# Substitutions in a minibinder against a PUA-like domain-containing protein

The target is a PUA-like domain-containing protein from Dikarya.

Target sequence: MPAIRTGEKPKENTRQLTLTGELASVTPSSSSSKSPSKSSTDRIYTDAILSIKPEFVELITEQKKNHEYRKYELRDTVARIWVYTTAPTSAISHVIVTSRPKTPGQVCDPNGVGNDDFDNGMKKSKFGYPILSLYKLKTPLEREAMKAYGVTPPQSYMYAPKKMVDENPLEDMEKVF

Starting minibinder: DEFAAEDGDDDDRDLLKAMARALNSGDRSAISVYFRILQRRPAFKRRMISSRAYQELYRRFVRVQERLEAAEAQ

The predicted pose of the binder on its target:
């Protein structure tokens, strides 16, 4: 089948920067909020990473620990906490679904580990993050995978890389509760 | 050190209080969970040596565990 050329084939638009030249209407907040960022180190502030000892992760799994107590308040946007389970596990192994934190006197649940001490002001922590649901990664993110995302074990907290969250959706995890 | 990086406010005191509550309420599921976890903590044995409160709670754990094992053998 012969190809029919209906016109000249110039080098069309090898560089078309000017096609969007009308973007001179600049609103800094608009461009900053809608900029397509591809950086693997971009953070997402809906997801935090905290370190928790294995025995307390087990208590969460058994629903005996239903709040995570911290001295600091995470950003208001946080809905999930990725759990770095400390040695010997040494991996991001779980994700907690959470909400706004409780302050002392607001937990009102004597059956959960540490809850009464928090409410009575006996803990140094002023924020209790409720554990509404728990997911378990089928393949925990060990130190090498964490390094590839730019994550080290947090001493307090950090916000998760967007790439880590996008590549490990909750739908691919086991819902523990 | 990775072992010391976690800064949460969970400690053995929380576990011991939770276990005491489980013992007082007869919650067998909770008793079994707390007993299993406490037996595996290296620091738990060291605290047993240094505190009569820990020692008394441990004796209660052992008595309850023995009753649970005896009941399951029936």

Nothing here has been measured: every structure and every outcome comes from computational prediction.

## Trial 1: p.Val33Thr

The substitution p.Val33Thr is predicted to be neutral, so the starting design remains the running best. Val33, in the binder's second helix, rests against target Glu62, and threonine does the same. The two side chains have nearly the same branched shape, and the new hydroxyl gains no hydrogen bond to the target.

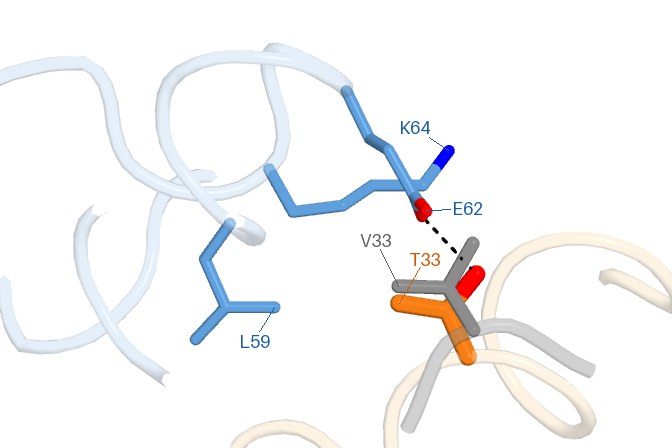
The p.Val33Thr site, with the old side chain in gray, the new one in orange, and target Leu59, Glu62 and Lys64 in blue. Each close-up shows one of several predicted models, with close polar atoms joined by dashes; the text counts only contacts that most of the models share.

## Trial 2: p.Val33Ile

With p.Val33Ile, the modelled interface improves, and this design becomes the running best. Isoleucine keeps the contact with target Glu62, and its extra carbon may cover the nonpolar stem of that glutamate more fully than valine or threonine can. The gain comes despite losses elsewhere, including the hydrogen bond from binder Asp7 to target Tyr72.

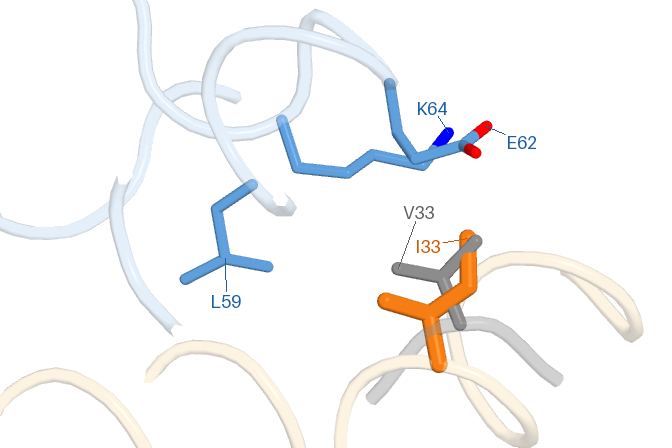
Binder p.Val33Ile beside target Leu59, Glu62 and Lys64.

## Trial 3: p.Tyr34Trp

The p.Tyr34Trp variant ranks far lower and is dropped. From the second helix, binder Tyr34 nestles against target Leu59, Lys64 and Val113, whereas tryptophan retains only Leu59. Other contacts rearrange too, with binder Ile37 parting from target Glu55. The larger double ring probably fits this site poorly and disturbs the seating of its neighbors.

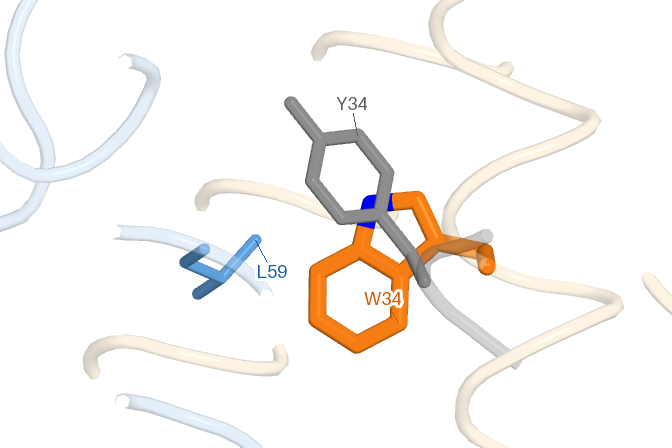
Binder p.Tyr34Trp with target Leu59, the old binder superimposed on the new pose.

## Trial 4: p.Arg36Val

Introducing p.Arg36Val is predicted to be deleterious, so arginine stays. Binder Arg36, also in the second helix, forms a salt bridge with target Glu58. Valine is short and uncharged and finds no lasting partner, while binder Tyr34 loses touch with target Lys64 and Val113. The charge pair may therefore help hold this stretch of helix in place.

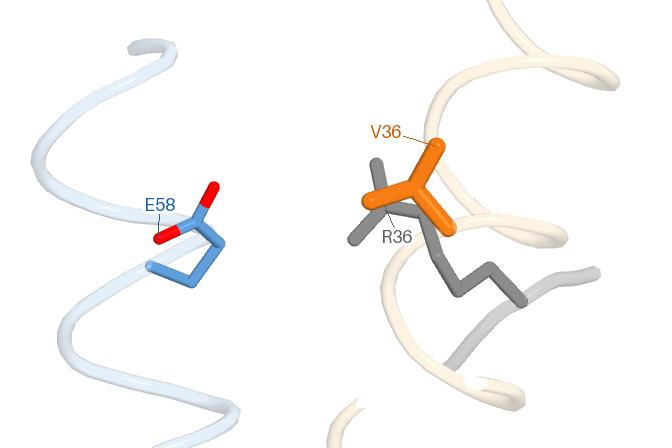
The p.Arg36Val substitution and target Glu58.

## Trial 5: p.Lys17Arg

The modelled interface deteriorates with p.Lys17Arg, which is not kept. In the first helix, binder Lys17 both lies against target Asp117 and forms a salt bridge with it. Arginine preserves the bridge but loses the close packing, perhaps because its broad, flat tip fits differently. Contacts gained between binder Asp7 and target Tyr72 and Ser156 evidently do not compensate.

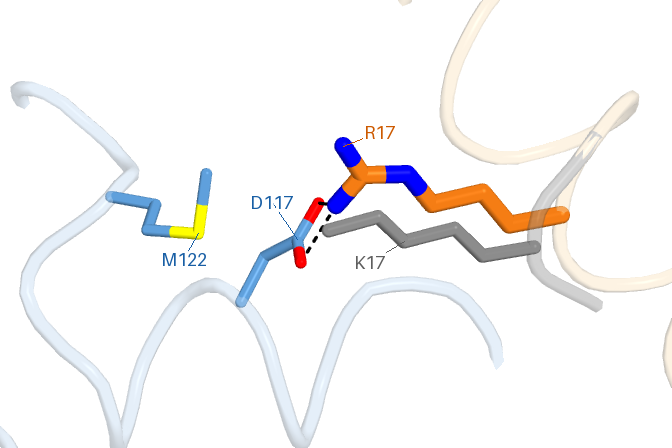
Binder p.Lys17Arg near target Asp117 and Met122.

## Trial 6: p.Asp10Glu/p.Ser25Arg

Together, p.Asp10Glu/p.Ser25Arg are predicted to be beneficial, and both enter the running best. Both lie in the first helix, and the binder adjusts its placement. Where Asp10 only grazes target Lys124, the longer Glu10 settles against target Lys123, a plausible home for an acidic side chain. Binder Ser25 has no stable partner, while Arg25 brushes target Asn111. Neither substitution is tested alone, so the credit cannot be divided.

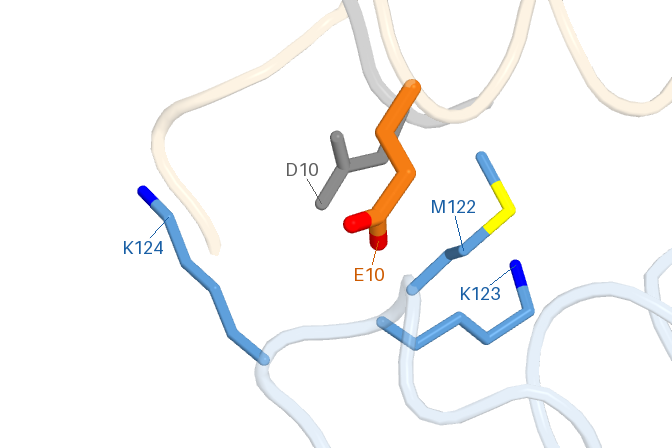
The p.Asp10Glu substitution with target Met122, Lys123 and Lys124.

## Trial 7: p.Glu2Tyr/p.Glu10Trp

The design carrying p.Glu2Tyr/p.Glu10Trp ranks lower and is set aside. In the binder's opening loop, Glu2 makes no sustained contact, and Tyr2 only skims target Gln155. At binder position 10, tryptophan trades target Lys123 for Phe56, and the binder adopts a different pose. Replacing an acid with a large aromatic ring may draw it away from the lysine-rich loop, though either substitution could contribute.

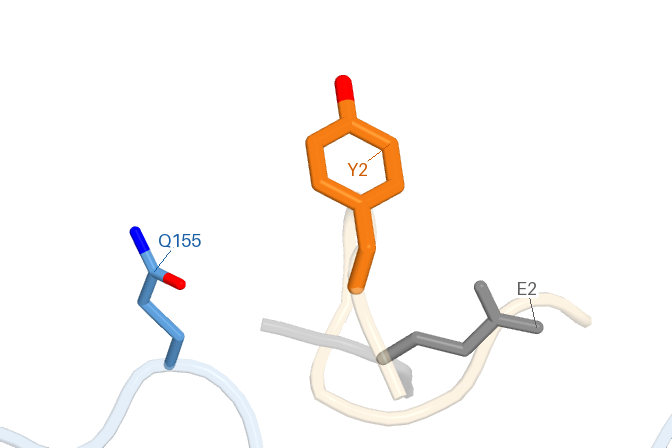
Binder p.Glu2Tyr with target Gln155, the old binder overlaid on the new pose.

## Trial 8: p.Glu2Leu/p.Tyr34Leu

The pair p.Glu2Leu/p.Tyr34Leu leaves the ranking about level, and the running best stands. Binder position 2 remains unengaged. Leu34 keeps target Leu59 but gives up tyrosine's contacts with Lys64 and Val113. Meanwhile, target Lys64 gains a salt bridge from binder Asp27 and a hydrogen bond from binder Ser29, which may offset the loss. Tryptophan forfeits the same tyrosine contacts at far greater cost, suggesting that its bulk matters.

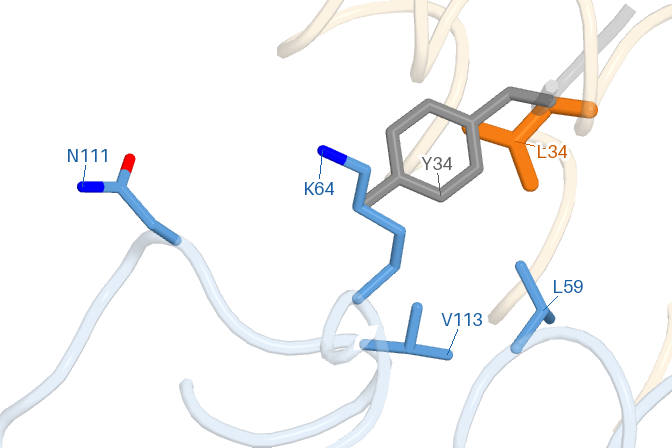
The p.Tyr34Leu site among target Leu59, Lys64, Asn111 and Val113.

## Trial 9: p.Phe3Leu/p.Ala4Gly

Combining p.Phe3Leu/p.Ala4Gly is predicted to be neutral, and neither is retained. Binder Phe3 has only glancing contact with target Arg70 and Gln155, which leucine loses, and neither alanine nor glycine at position 4 engages the target. This part of the opening loop seems to contribute little in the current pose.

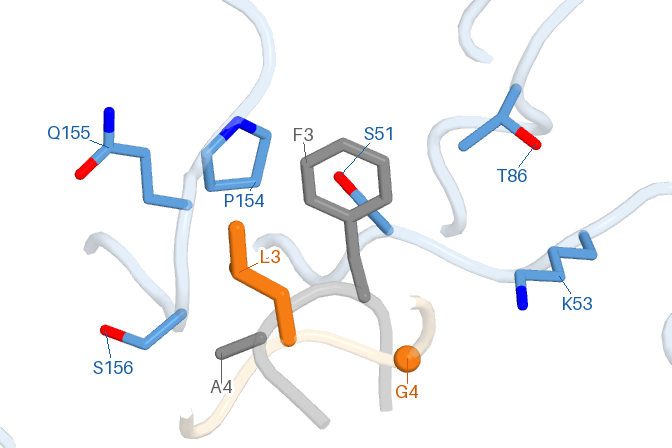
Binder p.Phe3Leu/p.Ala4Gly with target Ser51, Lys53, Thr86, Pro154, Gln155 and Ser156.

## Trial 10: p.Ile37Val

The p.Ile37Val variant ranks higher and takes over as the running best. Valine is one carbon smaller, yet keeps isoleucine's contacts with target Glu55 and Leu59. Around it, binder Ile33 now reaches target Lys64, and binder Arg40 and Arg41 lean against target Glu55. A likely reading is that trimming this side chain lets the second helix settle more snugly onto the target's helix.

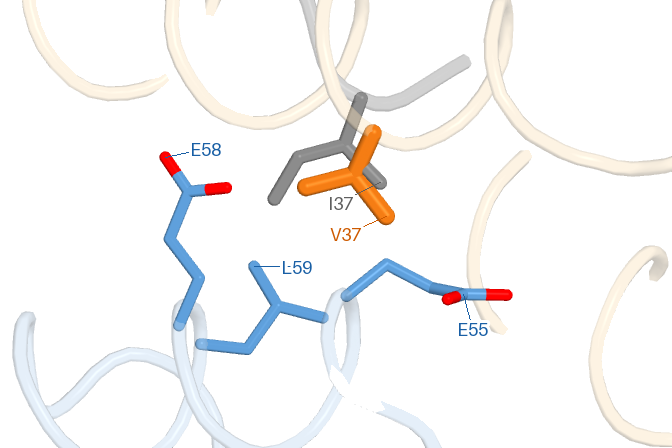
Binder p.Ile37Val beside target Glu55, Glu58 and Leu59.

## Trial 11: p.Asp9Ser

With p.Asp9Ser, the modelled interface is essentially unchanged, and aspartate stays. In the starting design, this first-helix residue hydrogen-bonds to the target from Lys123 to Ser125, but in the running best it has no persistent contact. Serine has none either. A position's role can thus change as a design evolves.

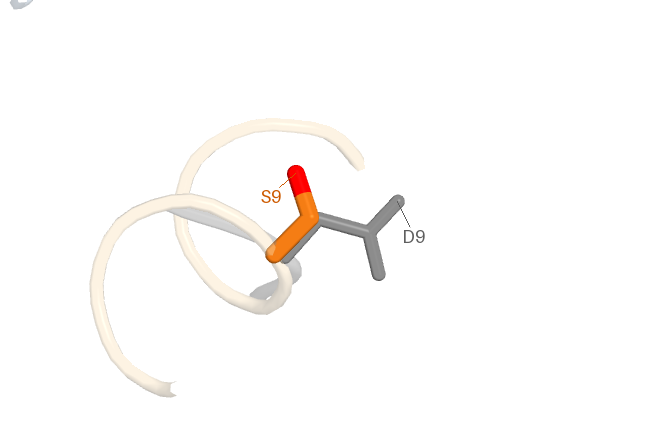
The p.Asp9Ser site, with no target residue near enough to draw.

## Trial 12: p.Gln65Glu

A neutral effect is predicted for p.Gln65Glu, which is not carried forward. Position 65 lies in the binder's fourth helix, away from the target with either side chain. Although the binder moves somewhat, the added negative charge appears to matter little here.

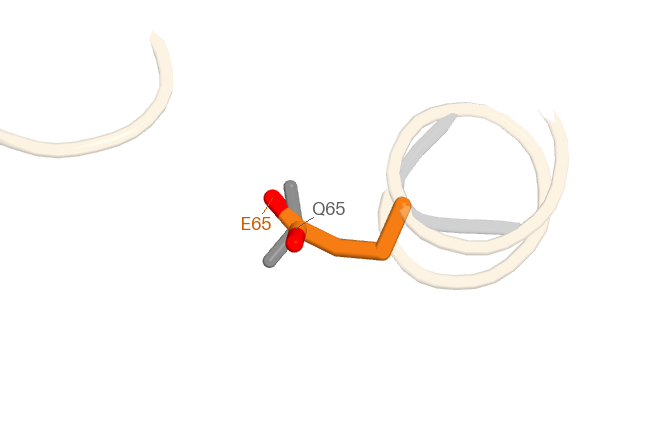
Binder p.Gln65Glu, with the old binder superimposed on the new pose and no target residue in drawing range.

## Trial 13: p.Ala5Ile

The p.Ala5Ile design ranks alongside the running best and does not replace it. Ala5, in the binder's opening loop, hydrogen-bonds through its backbone to target Lys124, while isoleucine merely grazes that residue. The bond seems dispensable, as may happen in a flexible segment where water can take a partner's place.

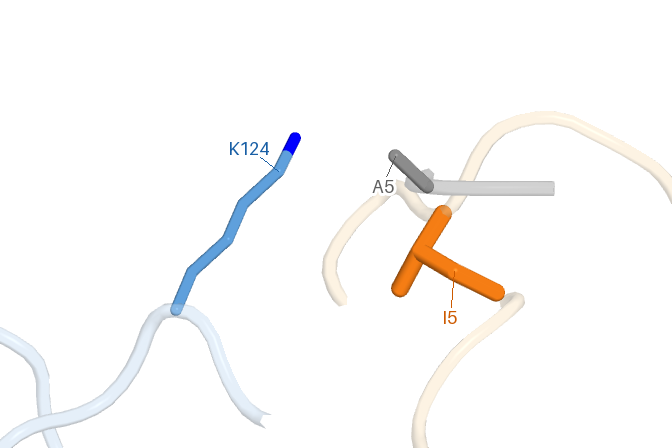
The p.Ala5Ile substitution next to target Lys124.

## Trial 14: p.Phe44Lys/p.Arg63Ala

Under p.Phe44Lys/p.Arg63Ala, the modelled interface deteriorates sharply, and both are discarded. These positions, in the binder's third and fourth helices, hold no contact with the target before or after. Even so, the binder repositions: its Asp7 loses a salt bridge to target Lys71, and its Glu10 leaves target Lys123 and Lys124 for Phe56. Binder Phe44 may support the fold in a way that charged lysine cannot, but the contacts do not establish this.

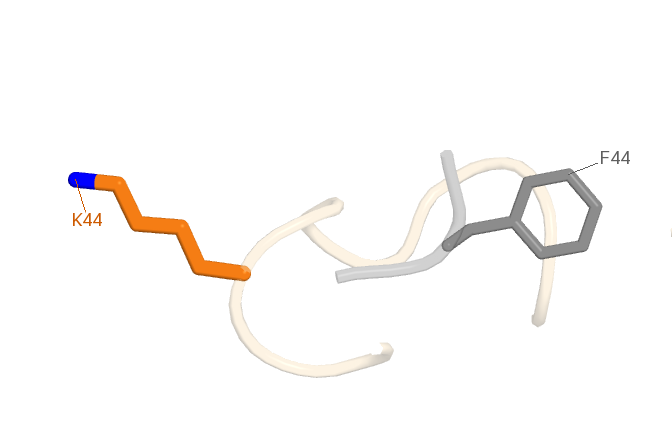
Binder p.Phe44Lys, with the old binder overlaid on the new pose and no target residue close enough to show.

## Trial 15: p.Phe44Lys/p.Glu69Gly

The combination p.Phe44Lys/p.Glu69Gly is predicted to be strongly deleterious and is rejected. Neither position engages the target in either form. The binder moves, gaining salt bridges elsewhere but losing the packing of its Arg40 and Arg41 against target Glu55 and Phe56, respectively. Suspicion falls on p.Phe44Lys, common to both setbacks, although it is never tested alone and glycine could also loosen the fourth helix.

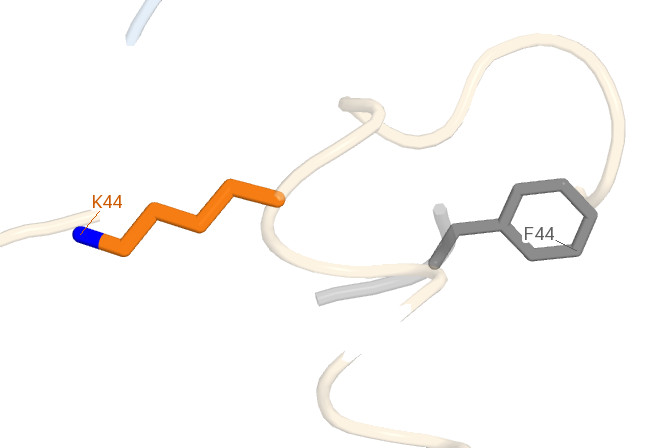
The p.Phe44Lys site, with the old binder fitted onto this variant's pose and no target residue within drawing distance.

## Trial 16: p.Arg40Phe

With p.Arg40Phe, the design ranks lower, so arginine is retained. Late in the second helix, binder Arg40 lies along target Glu55 and forms a salt bridge with target Glu58. Phenylalanine keeps neither interaction, and as the binder resettles, its Asp7 loses the bridge to target Lys71. An uncharged ring appears poorly suited to this acidic patch.

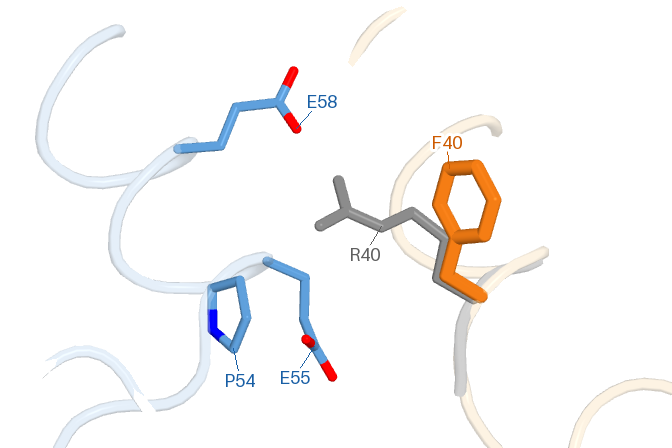
Binder p.Arg40Phe with target Pro54, Glu55 and Glu58.

## Trial 17: p.Asp11Glu/p.Arg41Val

The p.Asp11Glu/p.Arg41Val variant ranks far lower and is not adopted. In the first helix, Glu11 keeps aspartate's contact with target Phe56 and adds a salt bridge to target Lys53. In the loop after the second helix, Val41 still touches target Glu55 but loses arginine's salt bridge to it and its contact with Phe56. The binder also shifts. These losses plausibly outweigh any relief from removing a positive charge near target Lys53, though the two substitutions are not separated.

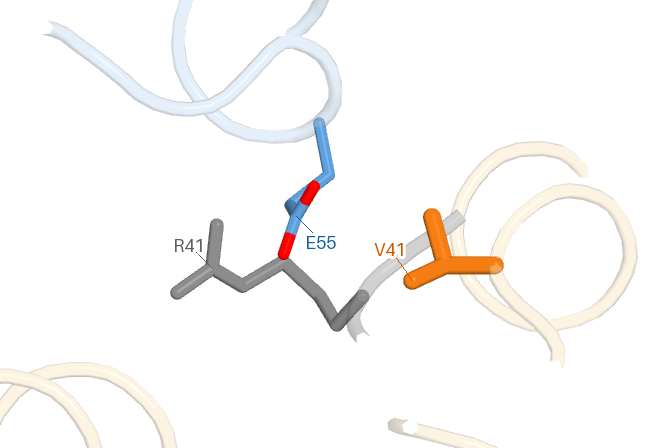
Binder p.Arg41Val with target Glu55, the old binder superimposed on the new pose.

## Trial 18: p.Asp11Glu/p.Leu38Ala

The modelled interface deteriorates with p.Asp11Glu/p.Leu38Ala, leaving the running best in place. Binder Glu11 again keeps target Phe56 and gains the bridge to target Lys53, in a somewhat altered pose. Neither Leu38 nor Ala38 has a stable target partner, so the smaller residue may weaken internal support for the second helix. Glu11 could also be responsible, since both designs containing it rank lower. An added salt bridge does not guarantee a better design.

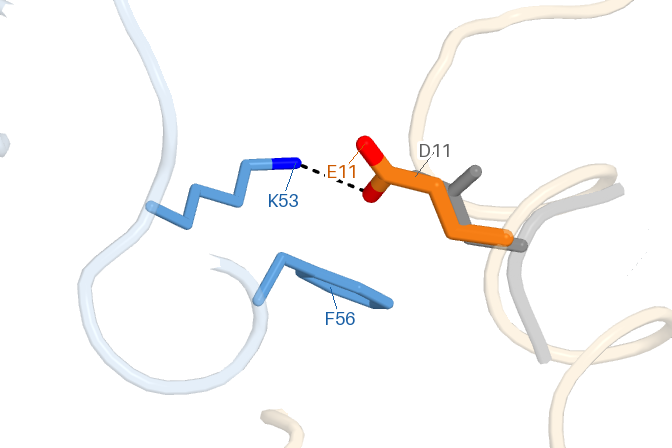
The p.Asp11Glu substitution beside target Lys53 and Phe56.

## The overall best design

The best design carries p.Asp10Glu/p.Ser25Arg/p.Val33Ile/p.Ile37Val. It ranks far higher than the starting design, and its interface is predicted with confidence.

Final sequence: DEFAAEDGDEDDRDLLKAMARALNRGDRSAISIYFRVLQRRPAFKRRMISSRAYQELYRRFVRVQERLEAAEAQ

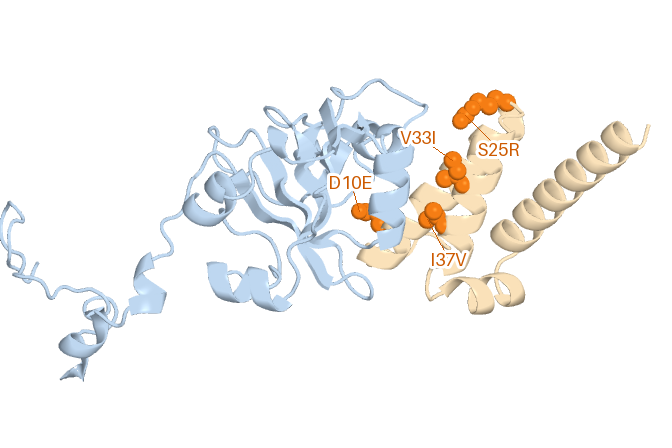
The whole final complex, with the target in pale blue, the binder in pale orange, and side chains that differ from the start as orange spheres.

## What this target wants from a binder

The predictions favor carefully sized side chains where the binder's second helix meets the target around Leu59 and Glu62: isoleucine at 33, the smaller valine at 37, and tyrosine at 34, where leucine also appears tolerable. Beside these, they favor long, positive side chains, with binder Arg36 and Arg40 pairing with target Glu58, and binder Arg41 with target Glu55.

Along the first helix, the favored design matches charges too. Binder Arg13 and Lys17 pair with target Asp117, while binder Glu10 and Asp14 meet target Lys123. Binder Asp11 and Leu15 cover target Phe56. Support for Glu10 comes jointly with Arg25, and the roles of Arg13, Asp14 and Leu15 rest on modelled contacts alone.

The predictions disfavor tryptophan at binder position 34, arginine at 17, and hydrophobic replacements for the arginines at 36, 40 and probably 41. Paired substitutions also suggest keeping binder Leu38 and Phe44 large and nonpolar, since residues that do not touch the target may still hold in place those that do.